The target is a ribonuclease P protein component from an unclassified Parcubacteria group organism, with this sequence: MLPTRSRLTGRTASFVAKRGRSIGGAILRIKWAPARGPLSRATVVAGLTVSKSAVVRNRLKRQCREALRPLLARISPPINLMVFITKAAIGKSFFELKSELEQLLKKARLI

The starting binder is a nanobody, numbered sequentially along its chain: DVQLVESGGGLVQPGGSLRLSCAASESIFSGYNMAWYRQGPGEQRELVAVISSRGRQNYADSVKGRFTISRDNAKNMVYLLMSNLRPEDTAVYYCNRVYLDPWGQGTQVTVSS

Modelled complex:
């Protein structure tokens, strides 16, 4: 679970979703914009198109948040980050999620 | 074996200076953004300053211009130089990677006349 101070919510999340830079991979997509504060903030999104099961969506979000935690600790400069889970993430391991997150963040030159 | 050890705290008068040190294992330190946090009595732990693995510094508004964070990557050390200290800076100071466990025991800074 992401710490409270690292969570991205509300209008800032809307801005990142609409106007942020974007890179997609096989199972995830990231969008981000510069943050004003000293720390990056993030949210993980899994919509109904990923699964109609709330149990499945919540499990995927939890796994993705935990994969993201050590990567957020390496991001510089500070950003507001959204991670969008796709249907292709169903059945992927924790390490597969973390590996793609790391690859996307490196491609964005954020780590 | 995975340790964070903070030191350098003490009693100091308002307007004084202290330099805090943090020794971290390589597994905690290498490649990570490191931060200083503080926790006053009955308060939640709050961020003070962050330094990226490449040396980019960011500060909480309450300490800008008074505190300087630095790191020595060869020694796995993080430092906090605190200048012009105020009574409200009184807290236990902790160093860690942002967002991650574990935590060290911290070092007490007390600013009092």
């Amino acid at each position: 679970m992401l710490p409270t101070r690292s969570r991205l919510t509300g209008r800032t999340a809307s801005f990142v979703a609409k106007r942020g830079r974007s890179i997609g991979g096989a199972i995830l997509r990231i969008k981000w914009a510069p943050a004003r504060g000293p720390l990056s903030r993030a949210t993980v999104v899994a919509g109904l198109t990923v699964s109609k099961s709330a149990v499945v969506r919540n499990r995927l979000k939890r796994q993705c948040r935990e994969a993201l935690r050590p990567l957020l600790a390496r991001i510089s400069p500070p950003i507001n980050l959204m991670v969008f889970i796709t249907k292709a993430a169903i059945g992927k391991s924790f390490f597969e999620l973390k590996s793609e997150l790391e690859q996307l963040l490196k491609k964005a030159r954020l780590i | 074996d995975v340790q964070l050890v903070e030191s350098g705290g003490g009693l100091v008068q308002p307007g004084g200076s202290l330099r805090l040190s943090c020794a971290a294992s390589e597994s905690i330190f290498s490649g990570y953004n490191m931060a200083w946090y503080r926790q006053g009595p009955g308060e939640q732990r709050e961020l003070v300053a962050v330094i990226s693995s490449r040396g980019r510094q960011n500060y909480a508004d309450s300490v800008k211009g008074r505190f300087t964070i630095s790191r020595d990557n060869a020694k796995n050390m993080v430092y906090l130089l605190m200048s012009n200290l105020r009574p409200e800076d009184t807290a236990v100071y902790y160093c860690n990677r942002v967002y991650l466990d574990p935590w060290g025991q911290g070092t007490q800074v007390t600013v009092s006349s």

The site combines a helical stretch of the target, including Arg69, Pro70, Ala73 and Arg74, with loops carrying Pro38 to Ser40 and Ile75 to Pro78. Pro3, Arg5 and Ser6, near the target's N-terminus, contribute too. All structures and binding effects here are model predictions, so experiments could tell a different story.

Q: What happens when the binder's Asn58, in CDR2, changes to Trp?

A: Predicted binding is stronger. Both side chains rest against the target's Pro38, but a broad aromatic ring probably covers proline's nonpolar surface better than a small amide does. That appears to outweigh losses elsewhere: the binder's Asn33 and Arg56 stop packing against target Arg74 and Pro77, respectively, and its Arg45 loses a backbone hydrogen bond to target Arg5. The Trp58 design becomes the current lead.

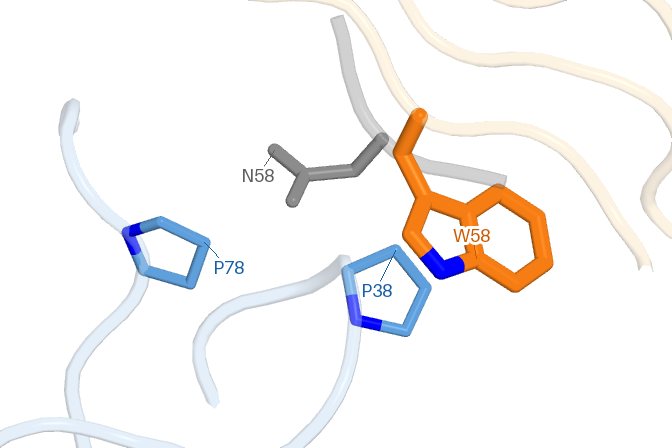
Asn58 to Trp near Pro38 and Pro78, with the old side chain in gray, the new one in orange and target residues in blue. Dashes in these pictures mark polar contacts in a single prediction; the text counts only contacts that most of the models share.

Q: How does Asn33 to Gln, in CDR1, fare?

A: The calculation disfavors it. Asn33 hydrogen-bonds through its side chain to the backbone of target Ala73 and Ile75, and through its own backbone to Ala73. Gln keeps the backbone link, but its side chain bonds to the backbone of target Pro38 instead, suggesting that the extra carbon misplaces the amide. The binder's Leu100 also loses its packing. The lead stays as it is.

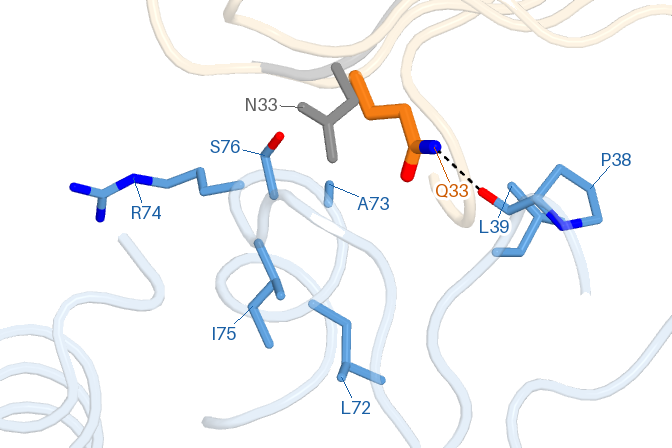
Asn33 to Gln, with target Pro38, Ala73 and Ile75.

Q: Next door in CDR1, what does Tyr32 to Glu do?

A: The variant is predicted to bind far worse and is dropped. Tyr32 lies against the target's Ala73 and Arg74, whereas the Glu variant has no reliable placement. An acid might look like a good partner for arginine, but it apparently cannot replace the ring's packing surface.

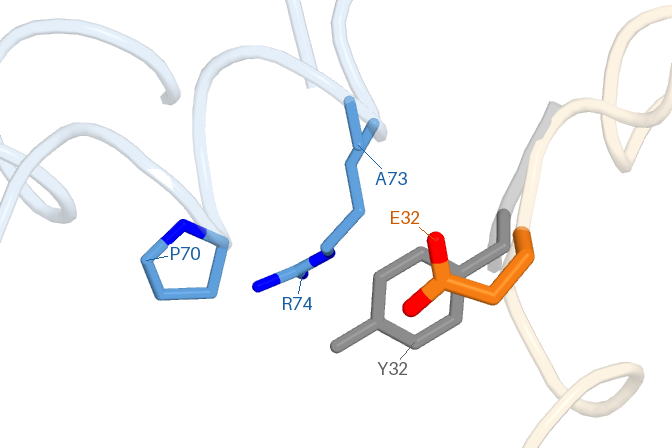
Tyr32 to Glu beside target Pro70, Ala73 and Arg74.

Q: What about Asn33 to Asp together with Asp101 to Trp, in CDR3?

A: Predicted binding is much weaker, and the model cannot settle on a complex. Asp lacks the amide hydrogens that Asn33 can donate to the target backbone. Asp101, which pairs with target Arg69 in the starting design, has no steady partner in the current lead. Position 33 is the likelier culprit, though this round cannot separate the two.

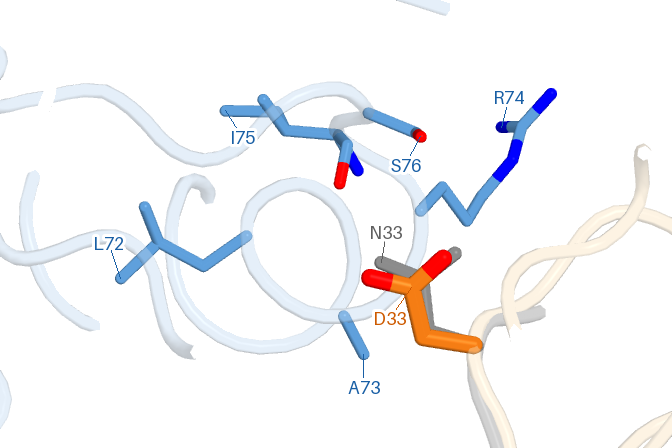
Asn33 to Asp, overlaid on the earlier pose near target Ala73 and Ile75.

Q: How does CDR1 respond to Gly31 to Ile plus Tyr32 to Pro?

A: The pair is strongly disfavored by the calculation. Gly31 only grazes the target's Arg74, while Tyr32 packs against it and Ala73, and the variant yields no trustworthy pose. Losing the ring, crowding position 31 or stiffening the loop could each be responsible.

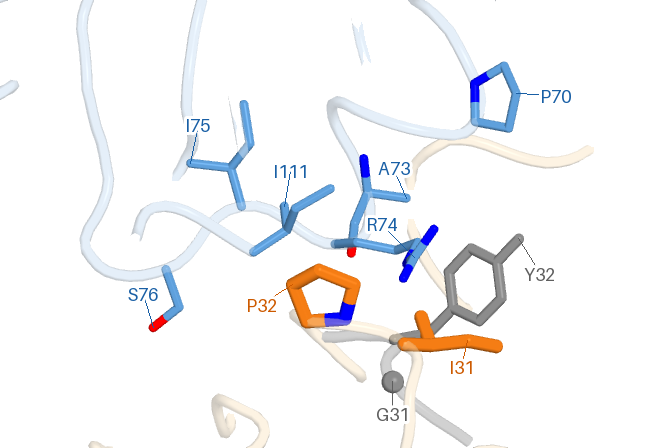
Gly31 to Ile and Tyr32 to Pro, overlaid on the earlier pose near target Ala73 and Arg74.

Q: What does Tyr32 to Arg bring?

A: It brings much weaker predicted binding, with no dependable pose. Arg would put a flexible, positively charged chain where the ring meets the target's own Arg74. Since Glu also fares badly, the missing ring is a likelier common cause than the sign of the charge.

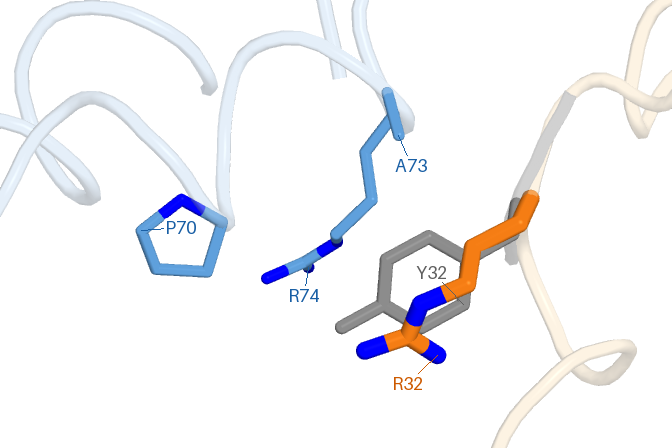
Tyr32 to Arg next to target Pro70, Ala73 and Arg74.

Q: And Tyr32 to Leu?

A: This one is predicted to bind worse, though the drop is smaller than with Glu or Arg. Leu still touches the target's Ala73 but lets go of Arg74, and the binder's Leu100 slips off target Pro70. A nonpolar side chain seems to do only part of tyrosine's job, so Tyr32 stays.

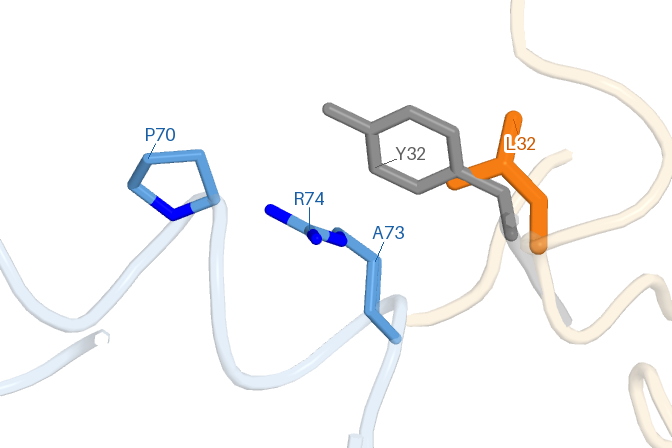
Tyr32 to Leu, with target Pro70, Ala73 and Arg74.

Q: What is the effect of Asn33 to Gly?

A: Predicted binding is far weaker, and the binder's position becomes uncertain. Gly has no side chain to hydrogen-bond with the backbone of target Ala73 and Ile75, and it may also loosen CDR1. As a lone substitution, it is good evidence that Asn33 anchors the modelled complex.

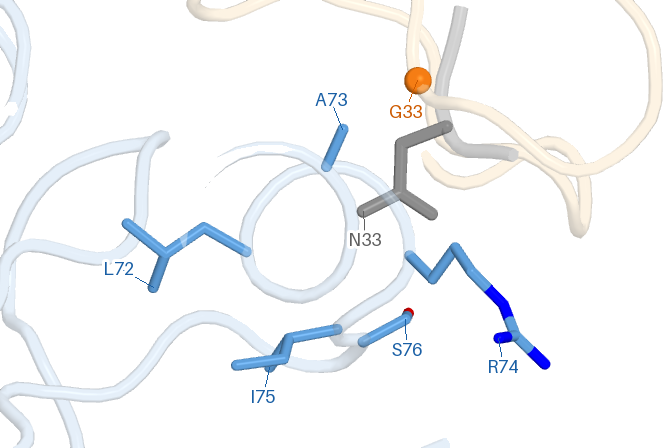
Asn33 to Gly near target Ala73, Arg74 and Ile75.

Q: In CDR3, how does Val98 to Asn compare?

A: Predicted binding is about the same. Val98 packs against the target's Leu39, and Asn reaches Ala73 as well. Meanwhile, the binder's Tyr99 loses touch with target Ser6 and Leu72, so the gain and loss may cancel. The lead keeps Val98.

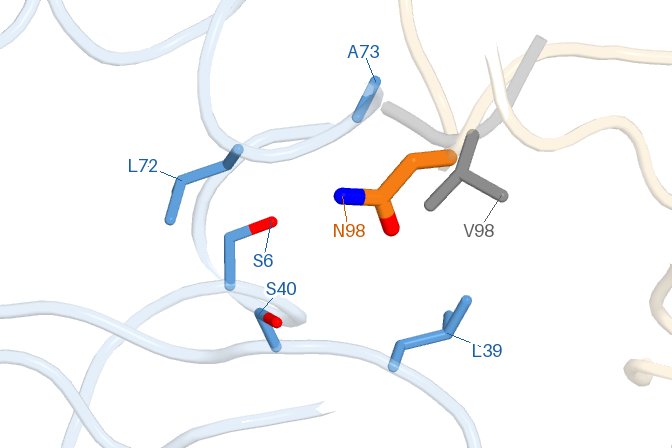
Val98 to Asn, with target Leu39, Leu72 and Ala73.

Q: What follows from Ser52 to Lys, in CDR2?

A: The calculation strongly disfavors it and finds no convincing pose. Ser52 merely brushes the target's Ser76, so lost contacts explain little. A long, charged side chain may simply not fit there, and Ser52 stays.

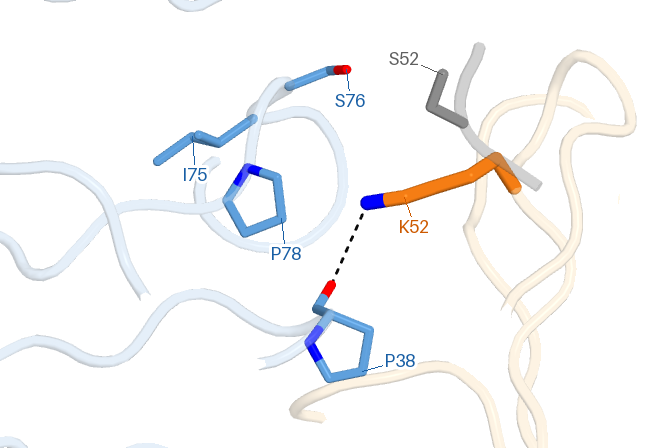
Ser52 to Lys near target Ile75, Ser76 and Pro78.

Q: What if Asn33 to Asp is paired with Leu100 to Ile, in CDR3?

A: The variant is predicted to bind worse, and in a different pose. Asp33 leaves the target's Ala73 and Ile75 to pack against Ser93 and Phe95 and hydrogen-bond to the Phe94 backbone. Ile100 meets target Arg59, whereas Leu100 covers Arg69, Pro70 and Ala73. Neither Asp33 variant holds the original pose, which casts suspicion on Asp without isolating it. The lead is unchanged.

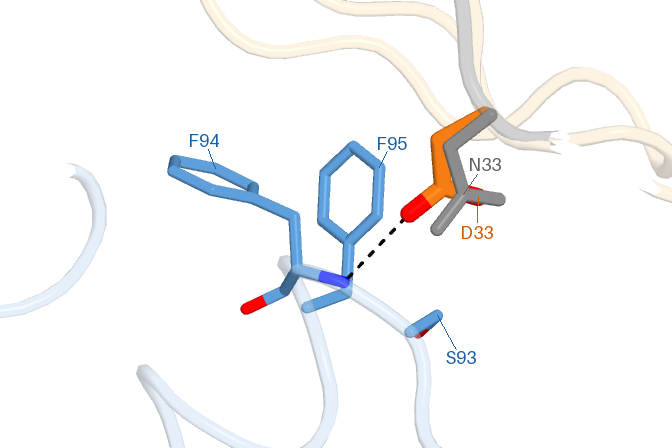
Asn33 to Asp by target Ser93, Phe94 and Phe95, with the old binder overlaid on the new pose.

Q: How does Asn33 to Gly fare alongside Trp58 to Asn?

A: Predicted binding is much weaker, with no credible placement. The pair removes both the amide that bonds to target Ala73 and Ile75 and the ring on target Pro38. Gly33 alone has a similar effect, so this round says little about position 58.

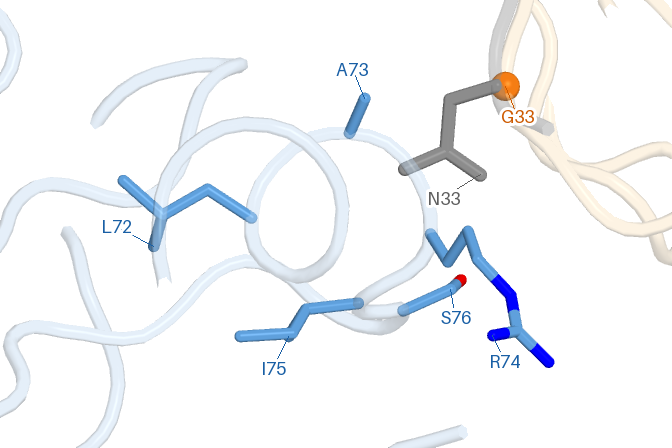
Asn33 to Gly, overlaid on the earlier pose near target Ala73 and Ile75.

Q: What comes of Tyr32 to Trp with Asn33 to Trp?

A: The combination is heavily disfavored by the calculation, and no clear pose emerges. Two bulky rings may crowd the target's surface around Ala73 and Arg74, and Asn33's amide is gone. Whether Trp32 alone would be tolerated remains open.

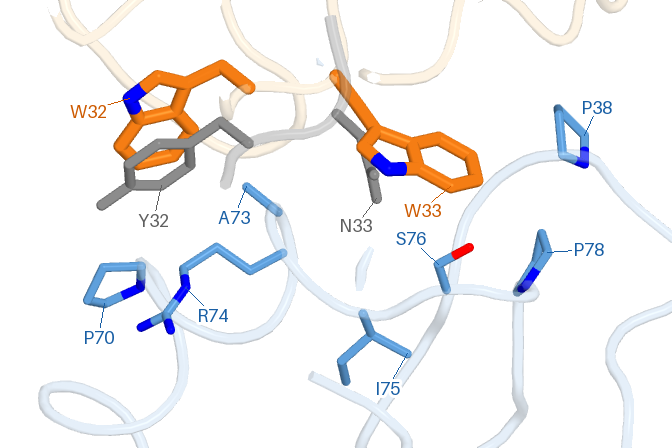
Tyr32 to Trp and Asn33 to Trp, with target Ala73, Arg74 and Ile75.

Q: What about Arg56 to Trp, in CDR2, with Asp101 to Glu, in CDR3?

A: This design is predicted to bind better. Arg56 hardly reaches the target's Pro78, while Trp packs against both Pro77 and Pro78. The binder's Asn33 also gains packing on target Ala73. Neither acid at 101 holds a steady contact, so the ring on the prolines is the more plausible cause, although it is not tested alone. Both substitutions join the current lead.

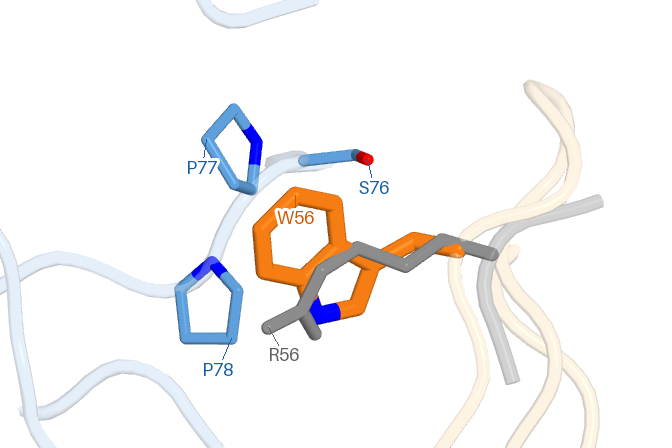
Arg56 to Trp beside target Ser76, Pro77 and Pro78.

Q: What does Leu100 to Tyr do in CDR3?

A: The calculation favors it. Leu100 packs against the target's Arg69, Pro70 and Ala73, yet Tyr makes no lasting contact, so its own interactions do not explain the result. The benefit may be indirect, since the binder's Tyr32 now reaches target Pro70 and its Arg97 reaches Ala73. Tyr100 is carried forward.

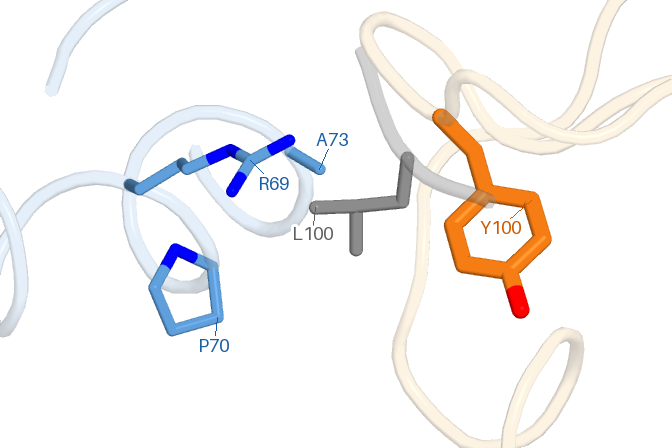
Leu100 to Tyr near target Arg69, Pro70 and Ala73.

Q: On this background, how does Tyr32 to Met do?

A: Predicted binding is weaker. Met keeps the target's Ala73 and Arg74 but misses Pro70. The binder's Tyr99 gains contact with target Ala73 while its Arg97 loses it. Like Leu, Met seems to cover this helical patch less fully than the ring, and Tyr32 remains.

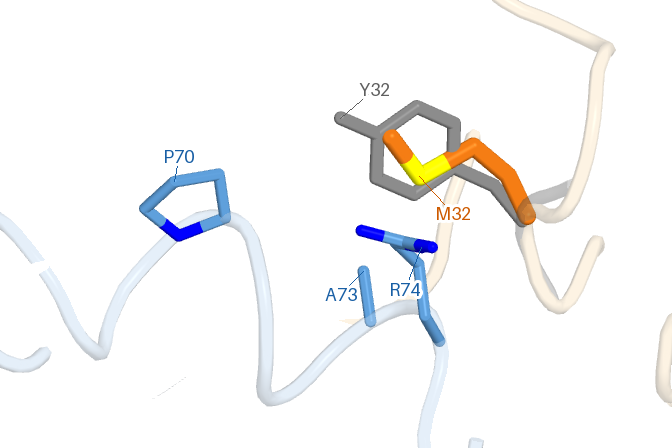
Tyr32 to Met, with target Pro70, Ala73 and Arg74.

Q: What happens with Val50 to Ile, in CDR2, and Tyr99 to Val, in CDR3?

A: The pair is predicted to bind worse and is not kept. Tyr99 nestles among the target's Pro3, Ser6, Leu39 and Leu72 and hydrogen-bonds to the Ser40 backbone. Val retains only Pro3, which is the likely cost. Ile50 packs on target Pro38, which Val50 only skims, and the binder's Trp56 gains target Ser76, but its Arg97 loses Ala73.

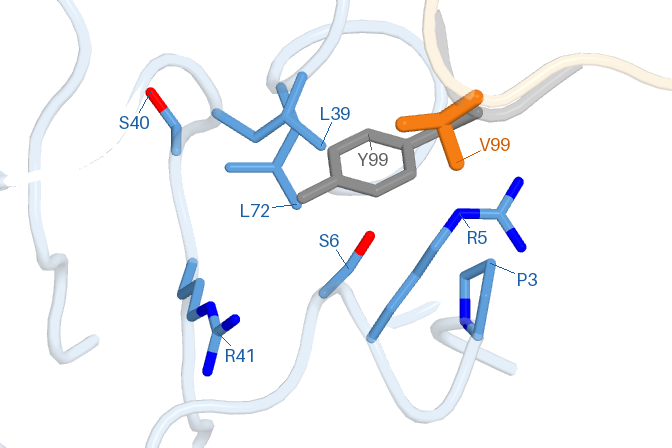
Tyr99 to Val among target Pro3, Ser6, Leu39, Ser40 and Leu72.

Q: And Tyr99 to Val with Trp58 to Tyr?

A: Predicted binding is far weaker. Tyr58 still packs on the target's Pro38, but Val99 gives up all of Tyr99's partners and touches only target Ala73, which the binder's Val98 loses. Both Val99 variants point to a need for tyrosine's reach and hydroxyl, though the smaller ring at 58 may add to this drop. The lead keeps Trp58 and Tyr99.

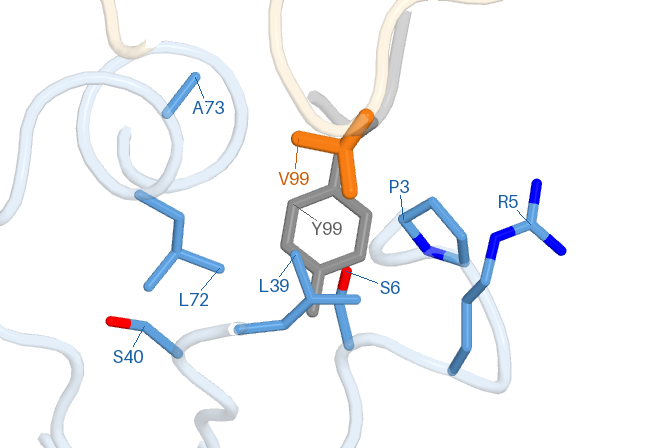
Tyr99 to Val, with target Leu39, Ser40, Leu72 and Ala73.

Q: What does Ser30 to Lys change in CDR1?

A: Predicted binding is essentially unchanged. Neither side chain makes a steady contact with the target, which probably explains why the added charge matters so little. Ser30 stays.

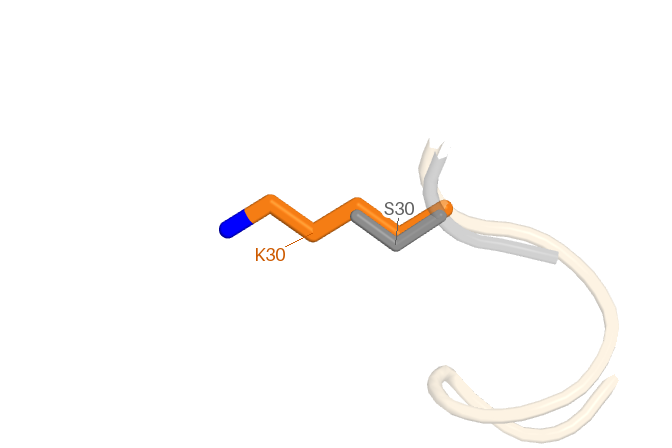
Ser30 to Lys, with no target residue close enough to draw.

The best design overall carries Asn58 to Trp, Arg56 to Trp, Asp101 to Glu and Leu100 to Tyr. It is predicted to bind far better than the starting nanobody, with a confidently modelled interface.

Its sequence is: DVQLVESGGGLVQPGGSLRLSCAASESIFSGYNMAWYRQGPGEQRELVAVISSRGWQWYADSVKGRFTISRDNAKNMVYLLMSNLRPEDTAVYYCNRVYYEPWGQGTQVTVSS

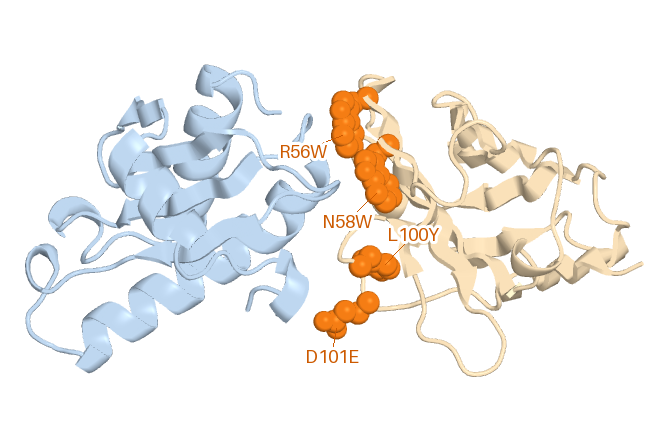
The final complex, with the target in pale blue, the binder in pale orange and side chains that differ from the start as orange spheres.

So what does this target want from a binder? The predictions favor aromatic rings on its prolines: Trp58 on Pro38, Trp56 on Pro38, Pro77 and Pro78, and Tyr32 across Pro70, Ala73 and Arg74. They favor Asn33, whose short amide bonds to the backbone of target Ala73 and Ile75, and Tyr99, which packs by target Leu39 and Leu72 while bonding to the Ser40 backbone. Tyr is also preferred to Leu at binder position 100, apparently for indirect reasons.

In support, the binder's Leu47 and Val98 pack on target Leu39, and its Ser52 and Arg54 hydrogen-bond to target Ser76. Binder positions 30 and 98 tolerate the substitutions tried. The predictions argue against replacing Tyr32 with a charged or aliphatic residue, changing the length or chemistry of Asn33, shrinking Tyr99, or putting a long, charged side chain at position 52.